The target is the heme-degrading monooxygenase HmoA from Actinomycetes.

Target sequence: MRIEHALLSVKPSEQPEFEKAFPEAQQVIAKAPGFQFIDLLRDVKGGTYLLIVAWANDEAGANEFHASELYEQWTALLDPFLAQPQDSSLFELLSHYPG

Starting nanobody, numbered sequentially along the chain: QVQLVESGGGLVQAGGSLRLSCAASGFIFRIIRAHWYRQAPGKEREWVAAISRRGRTTHYADSVKGRFTISRDNAKNTVYLQMNSLKPEDTAVYYCNVQVVDEGGTWYNYWGQGTQVTVSS

The two are predicted to dock like this:
Amino acid sequence: MRIEHALLSVKPSEQPEFEKAFPEAQQVIAKAPGFQFIDLLRDVKGGTYLLIVAWANDEAGANEFHASELYEQWTALLDPFLAQPQDSSLFELLSHYPG
Amino acid sequence: QVQLVESGGGLVQAGGSLRLSCAASGFIFRIIRAHWYRQAPGKEREWVAAISRRGRTTHYADSVKGRFTISRDNAKNTVYLQMNSLKPEDTAVYYCNVQVVDEGGTWYNYWGQGTQVTVSS
Repeated sequence: MRIEHALLSVKPSEQPEFEKAFPEAQQVIAKAPGFQFIDLLRDVKGGTYLLIVAWANDEAGANEFHASELYEQWTALLDPFLAQPQDSSLFELLSHYPG
Repeated sequence: QVQLVESGGGLVQAGGSLRLSCAASGFIFRIIRAHWYRQAPGKEREWVAAISRRGRTTHYADSVKGRFTISRDNAKNTVYLQMNSLKPEDTAVYYCNVQVVDEGGTWYNYWGQGTQVTVSS
């Protein structure tokens, strides 16, 4: 499993509209092969958002999505809200300890 | 090792035109996706335009739609912003951002240093 962390720098004036629009973007990424789940987190101090996206594997997951037509739909929905492009990093899950 | 060289900014009268260029060097593969952003004095940086990997899809901020055109020349690893019917409110530093992917599938974003566009009334 791969975990994608993506930082979203949403303009403060656009944050309410961004949060309202996110469910539509969520439906786009949910169609991607290998998609497992997505969490949208807002920094408790304000200012940024974090996406946590889980992918079943790196070949069917994040890399294929970022190269796909679905990603073009994703960016078209989100770009108007962003002060910079989505800043993504991909992690290998080495350990998981459920509470 | 990737370098972006932005050019084409300057001082122009309202109603005029400018063409910005963003040339990428220092890597072997194509620009995957590109954006233009701008930051006006006293404002947050805002997205202006985007162009897809194949160049088939472009989209624009409402404030520039119909006046600005993003394009790319993949053979030259260059992205352009044609700015027509310029207004004083277009005055800003314009930044190019390019997204590339390495052979391992890792995505990287690279920024230019910015080019000043000043539109006088």

All structures and binding outcomes described here are computed predictions, not measurements.

The Ser52Thr/Arg53Pro variant of the nanobody scores below the starting sequence. Originally, Ser52 in CDR2 rests against target Glu72, and Arg53 grazes target Ala67 and Glu72. The variant has no reliable pose; proline may distort the loop, but the two substitutions cannot be separated.

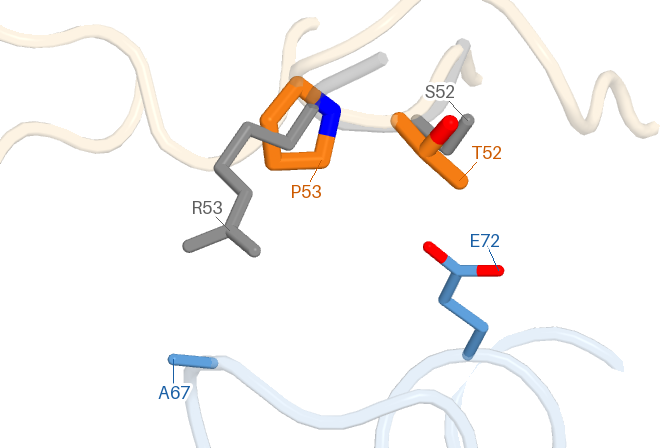
Ser52Thr/Arg53Pro near target Ala67 and Glu72, with old side chains gray, new ones orange and target residues blue. Each close-up shows one of several predicted models, with close polar atoms joined by dashes; the text counts only contacts that most of the models share.

Ala50Met/Thr57Asn leaves predicted affinity about unchanged. The old side chains only brush target Asp79 and Glu69, respectively, whereas both new ones meet target Glu72, Asn57 with a hydrogen bond. Binder His35 loses its contact with target Pro85, which may offset the gains.

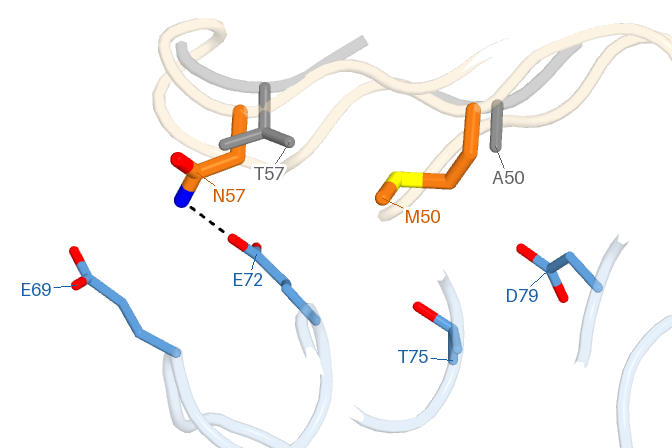
Ala50Met/Thr57Asn with target Glu69, Glu72, Thr75 and Asp79.

Val101Ile scores level with the parent sequence, which is still the starting one. Neither side chain at this CDR3 position holds a steady target contact. Binder Trp107 picks up target Ala62, Asn63 and Leu90 without evident benefit, and the substitution is not kept.

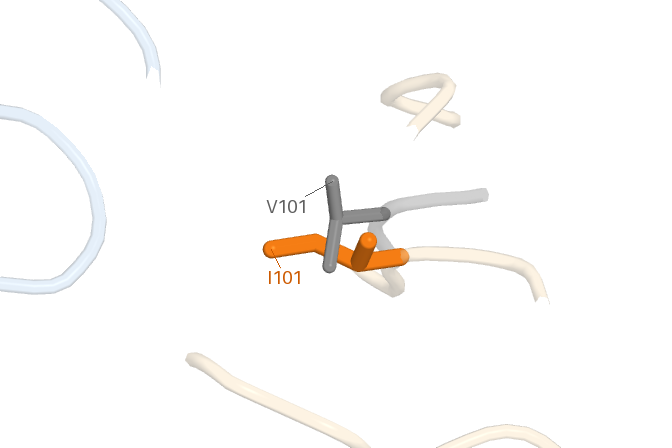
Val101Ile, with no target residue close enough to draw.

With Arg33Gln/Gln99Val, predicted binding is weaker. Arg33 in CDR1 lies against target Tyr71 and forms a salt bridge with target Glu72, while binder Gln99 only skims that tyrosine. The variant cannot be placed with confidence, plausibly because it removes a positive charge facing an acidic helix.

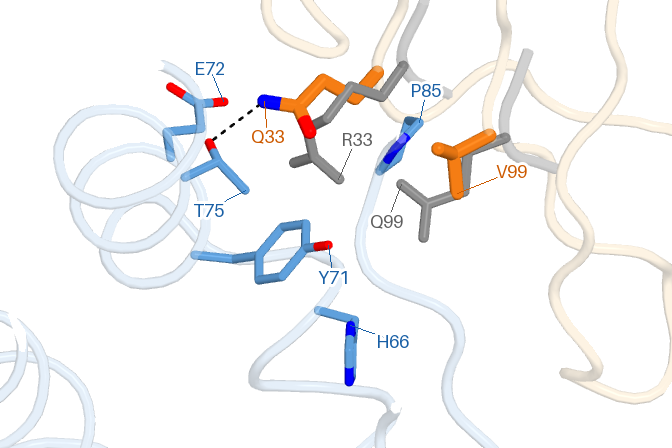
Arg33Gln/Gln99Val with target His66, Tyr71, Glu72, Thr75 and Pro85.

His59Leu/Gly105Asn/Trp107Ser comes out far behind in the prediction. In the parent sequence, His59 touches target Ala76 and hydrogen-bonds to target Asp79, Gly105 grazes target Asn63, and Trp107 leans on target His66. No dependable pose emerges. Leucine cannot make that hydrogen bond and serine offers little packing surface, so either loss could contribute.

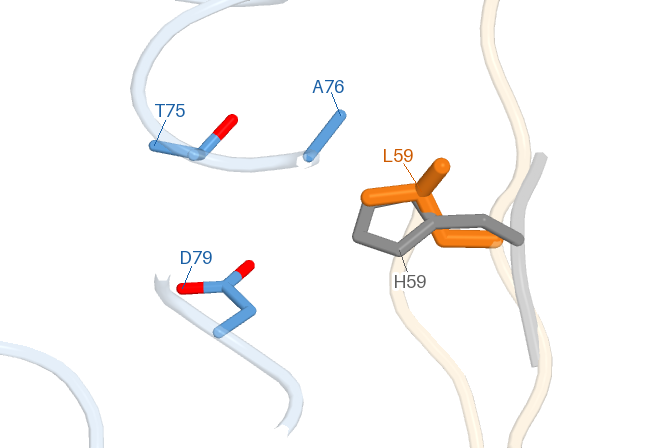
His59Leu beside target Thr75, Ala76 and Asp79.

Predicted affinity falls sharply with His59Lys alone. Lysine might be expected to pair with target Asp79, yet the complex is no longer confidently modelled. The compact histidine ring may fit against target Ala76 and Asp79 in a way that a flexible, charged chain cannot.

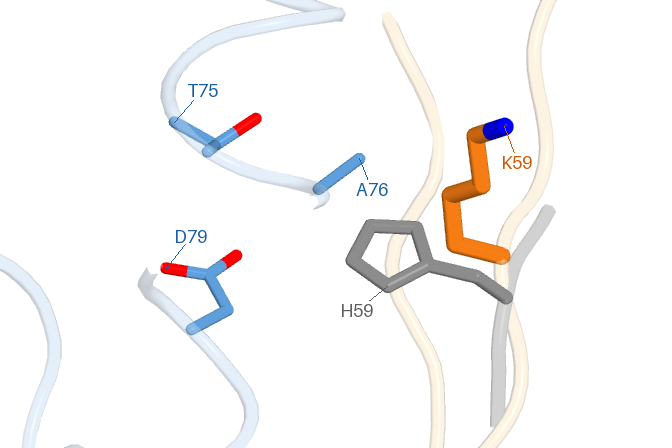
His59Lys beside target Thr75, Ala76 and Asp79.

Arg33Tyr/Thr57Ser scores about even with the parent sequence. Tyr33 gives up the salt bridge but spreads across target Tyr71, Glu72 and Thr75, hydrogen-bonding to the threonine, while Ser57 meets target Glu72. These contacts may compensate for the lost charge. Neither substitution is kept.

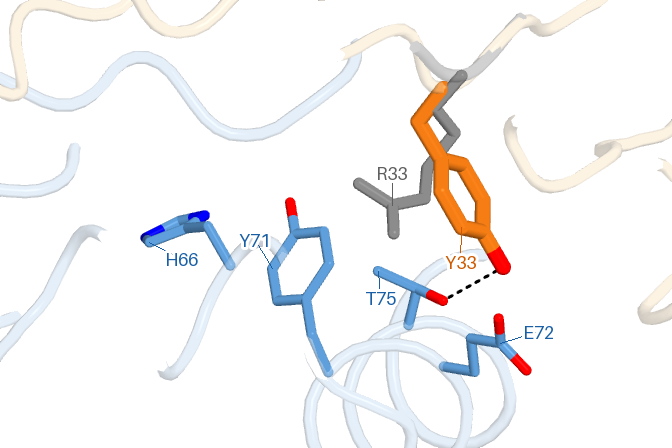
Arg33Tyr with target His66, Tyr71, Glu72 and Thr75.

Ser52Asp comes out ahead in the prediction and becomes the parent sequence. Like serine, the aspartate sits against target Glu72, but it brings a negative charge close to both that residue and target Glu69. Repulsion would be expected, so its own contacts do not explain the gain.

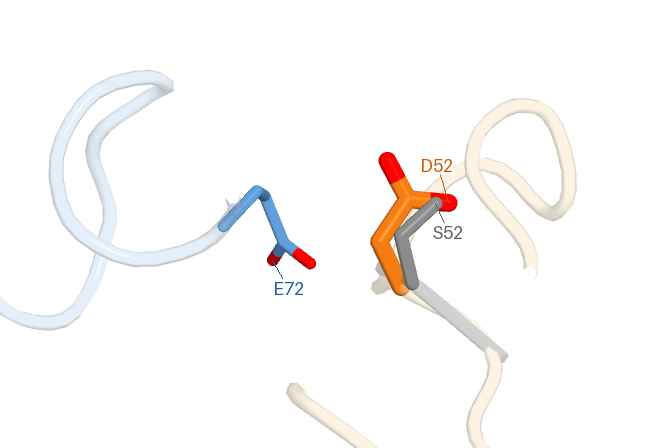
Ser52Asp next to target Glu72.

Arg33Tyr/Trp107Gln scores below this new parent sequence. With Asp52 present, Arg33 forms salt bridges to target Glu72 and Asp79, and Trp107 covers target Glu4, His66, Ser88 and Leu90. Tyr33 lies against target Tyr71 and Glu72 but forms neither bridge. Gln107 keeps target His66 and pairs its backbone with target Ser88. Lost charge, reduced packing or both may be responsible.

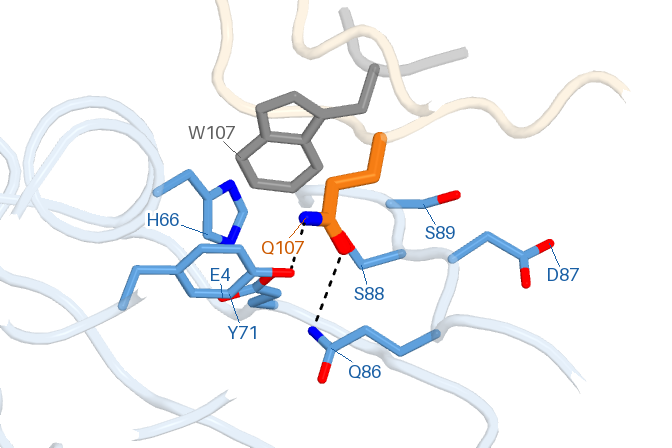
Trp107Gln with target Glu4, His66, Tyr71 and Gln86 through Ser89.

Predicted binding is weaker for Thr57Tyr/His59Ile/Trp107Ile. Tyr57 gains a hydrogen bond to target Glu69, and Ile59 retains target Ala76. Ile107 bonds to the target Ser88 backbone, but its packing narrows to target His66, and binder Arg33 leaves target Tyr71. The new hydrogen bonds apparently do not make up the difference.

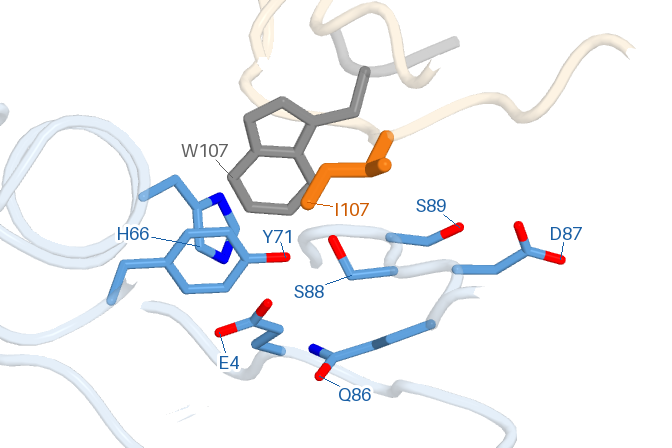
Trp107Ile with target Glu4, His66, Tyr71 and Gln86 through Ser89.

Arg33Thr/Trp107Arg scores far below the parent sequence. Threonine cannot form the salt bridges to target Glu72 and Asp79, and arginine puts a charge where the indole covered target His66 and Leu90. Either could be costly, though there is no trustworthy pose to inspect.

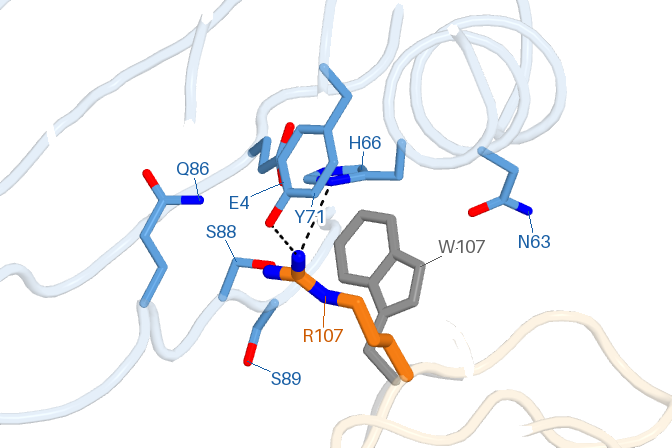
Trp107Arg with target Glu4, Asn63, His66, Tyr71 and Ser88.

For His59Gln/Trp107His, predicted affinity falls steeply. The variant replaces the ring against target Ala76 and shrinks the one against target His66 and Leu90. Its placement is uncertain, perhaps because CDR2 and CDR3 contacts are disturbed together.

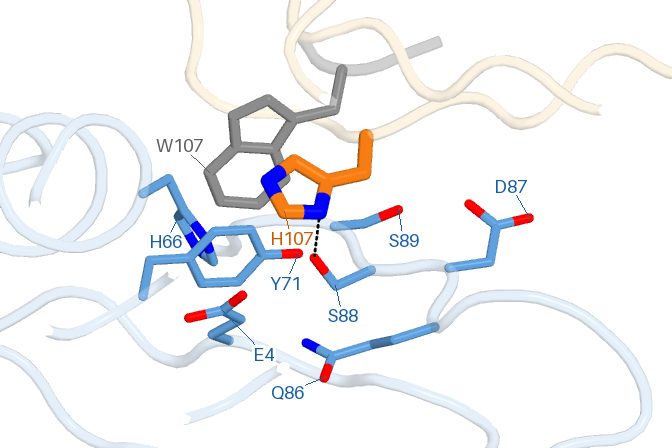
Trp107His with target Glu4, His66, Tyr71 and Gln86 through Ser89.

Asp52Trp/Trp107Tyr roughly ties in the prediction and is not carried forward. Trp52 extends over target Tyr71, Glu72 and Thr75, whereas Tyr107 only brushes target Asn63, His66 and Ala67. Target Glu72 gains a hydrogen bond from binder Thr57 and loses its salt bridge to binder Arg33. Gains in CDR2 may balance the losses elsewhere.

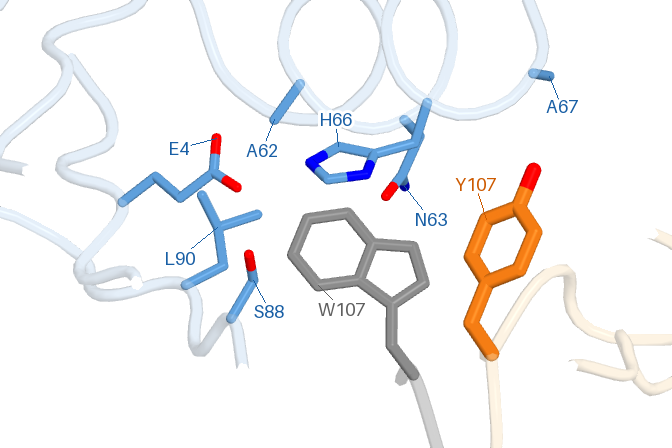
Trp107Tyr with target Asn63, His66, Ala67, Ser88 and Leu90.

Predicted binding is much weaker with Ala50Arg/Arg54Leu/Asn109Asp. Beforehand, Ala50 just reaches target Asp79, Arg54 has no stable partner, and Asn109 skims target Pro85 through Asp87. The variant yields no reliable pose. Arg50 might crowd the interface, or Asp109 might repel target Asp87.

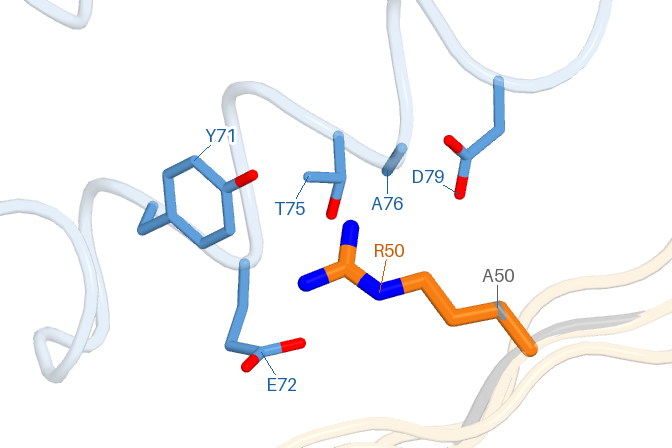
Ala50Arg laid onto the parent sequence's pose, with target Tyr71, Glu72, Thr75, Ala76 and Asp79.

Predicted affinity rises with Thr106Asn/Trp107Leu, and both substitutions are kept. Thr106 has no steady partner, but Asn106 touches target Ser89 and hydrogen-bonds to the target Leu90 backbone. Leu107 fits against target His66 and Ser88 and pairs its backbone with the latter. Binder Gln99 and Asn109 add hydrogen bonds to target Tyr71 and the Pro85 backbone, respectively. Gln107 and Ile107 made the same backbone pairing in losing variants, so that bond alone seems insufficient.

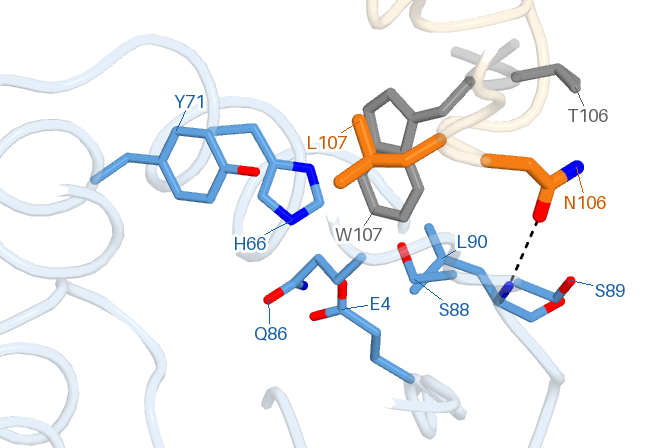
Thr106Asn/Trp107Leu with target His66, Tyr71, Ser88, Ser89 and Leu90.

Gly55Ser/Val101Ile/Gly104Tyr scores above the parent sequence and replaces it. Ser55 adds a hydrogen bond to target Glu72, and Ile101 settles against target Asn63 and His66, where valine only grazed the histidine. Tyr104 makes merely glancing contacts. The binder Glu103 backbone bonds to target Asn63, while Arg33 loses its hold on target Tyr71 and Glu72. Val101Ile alone was neutral earlier, so any benefit from it probably depends on the surrounding substitutions.

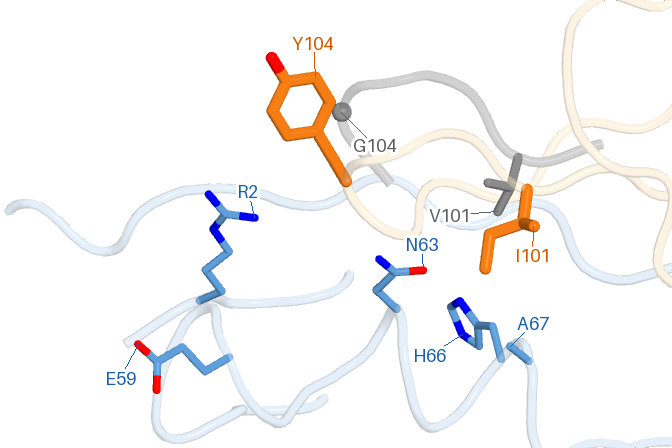
Val101Ile/Gly104Tyr with target Arg2, Glu59, Asn63, His66 and Ala67.

Asp52Pro/Asn109Arg comes out far behind in the prediction. Asn109 hydrogen-bonds to target Asp87 and the backbone of target Pro85 and Gln86, whereas Arg109 keeps only the packing against that proline. Pro52 still touches target Glu72, but the pose shifts, and binder Ser55 and Gln99 lose their bonds to target Glu72 and Tyr71. Losing the asparagine's network is a plausible cause, although Pro52 may also contribute.

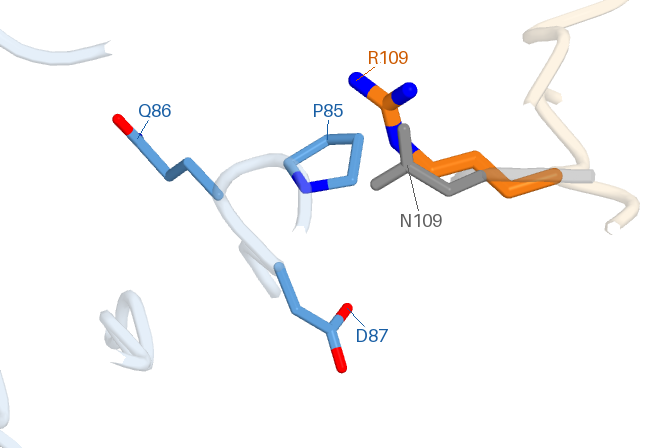
Asn109Arg beside target Pro85, Gln86 and Asp87.

With Phe29Pro/Arg56Gly, predicted binding is stronger, and the pair is retained. Neither position holds a target contact before or after. Binder Arg54 gains packing against target Glu72, while Arg33 loses its hydrogen bond to target Thr75. The contacts do not clearly explain the gain, which may come indirectly from loop shape.

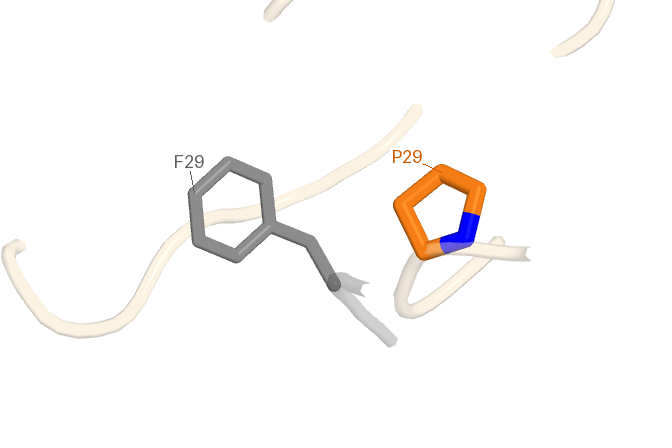
Phe29Pro, with no target residue close enough to draw.

The best design carries Phe29Pro/Ser52Asp/Gly55Ser/Arg56Gly/Val101Ile/Gly104Tyr/Thr106Asn/Trp107Leu. It scores far above the start and has a confidently predicted interface.

Final sequence: QVQLVESGGGLVQAGGSLRLSCAASGFIPRIIRAHWYRQAPGKEREWVAAIDRRSGTTHYADSVKGRFTISRDNAKNTVYLQMNSLKPEDTAVYYCNVQVIDEYGNLYNYWGQGTQVTVSS

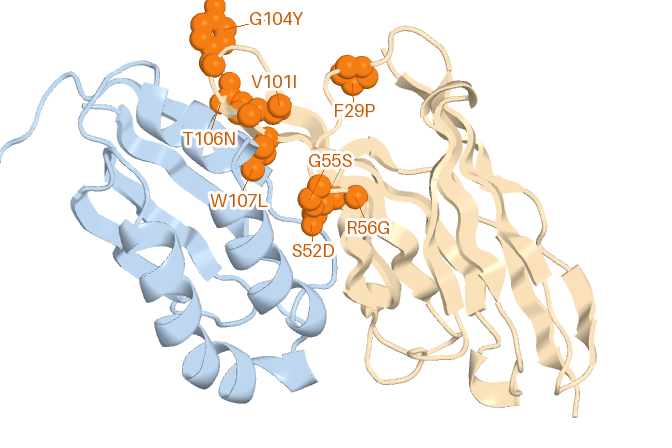
The final complex, with the target pale blue, the binder pale orange and substituted side chains as orange spheres.

The predictions favor a CDR3 that hydrogen-bonds along target Pro85 through Leu90, using the neutral amides of Gln99, Asn106 and Asn109 and the backbone of Leu107. Aliphatic side chains at binder positions 101 and 107 cover target His66. The unchanged framework supplies aromatic packing, with Tyr37 and Trp111 on target Gln84 and Pro85, and Trp47 on target Asp79 and Pro80.

Along the target's acidic helix, the predictions favor binder Arg33 paired with target Asp79, His59 against target Ala76, and a positive Arg54 and polar Ser55 at target Glu72. They also favor Asp52, despite its charge, and Pro29 with Gly56, despite their lack of contacts.

They disfavor replacing binder His59, most clearly with lysine. Variants with glutamine or threonine at binder position 33, aspartate or arginine at 109, proline at 52 or 53, or serine, glutamine, histidine, arginine or isoleucine at 107 also fall behind. Each of those came with other substitutions, so the case for avoiding any one of them is less certain.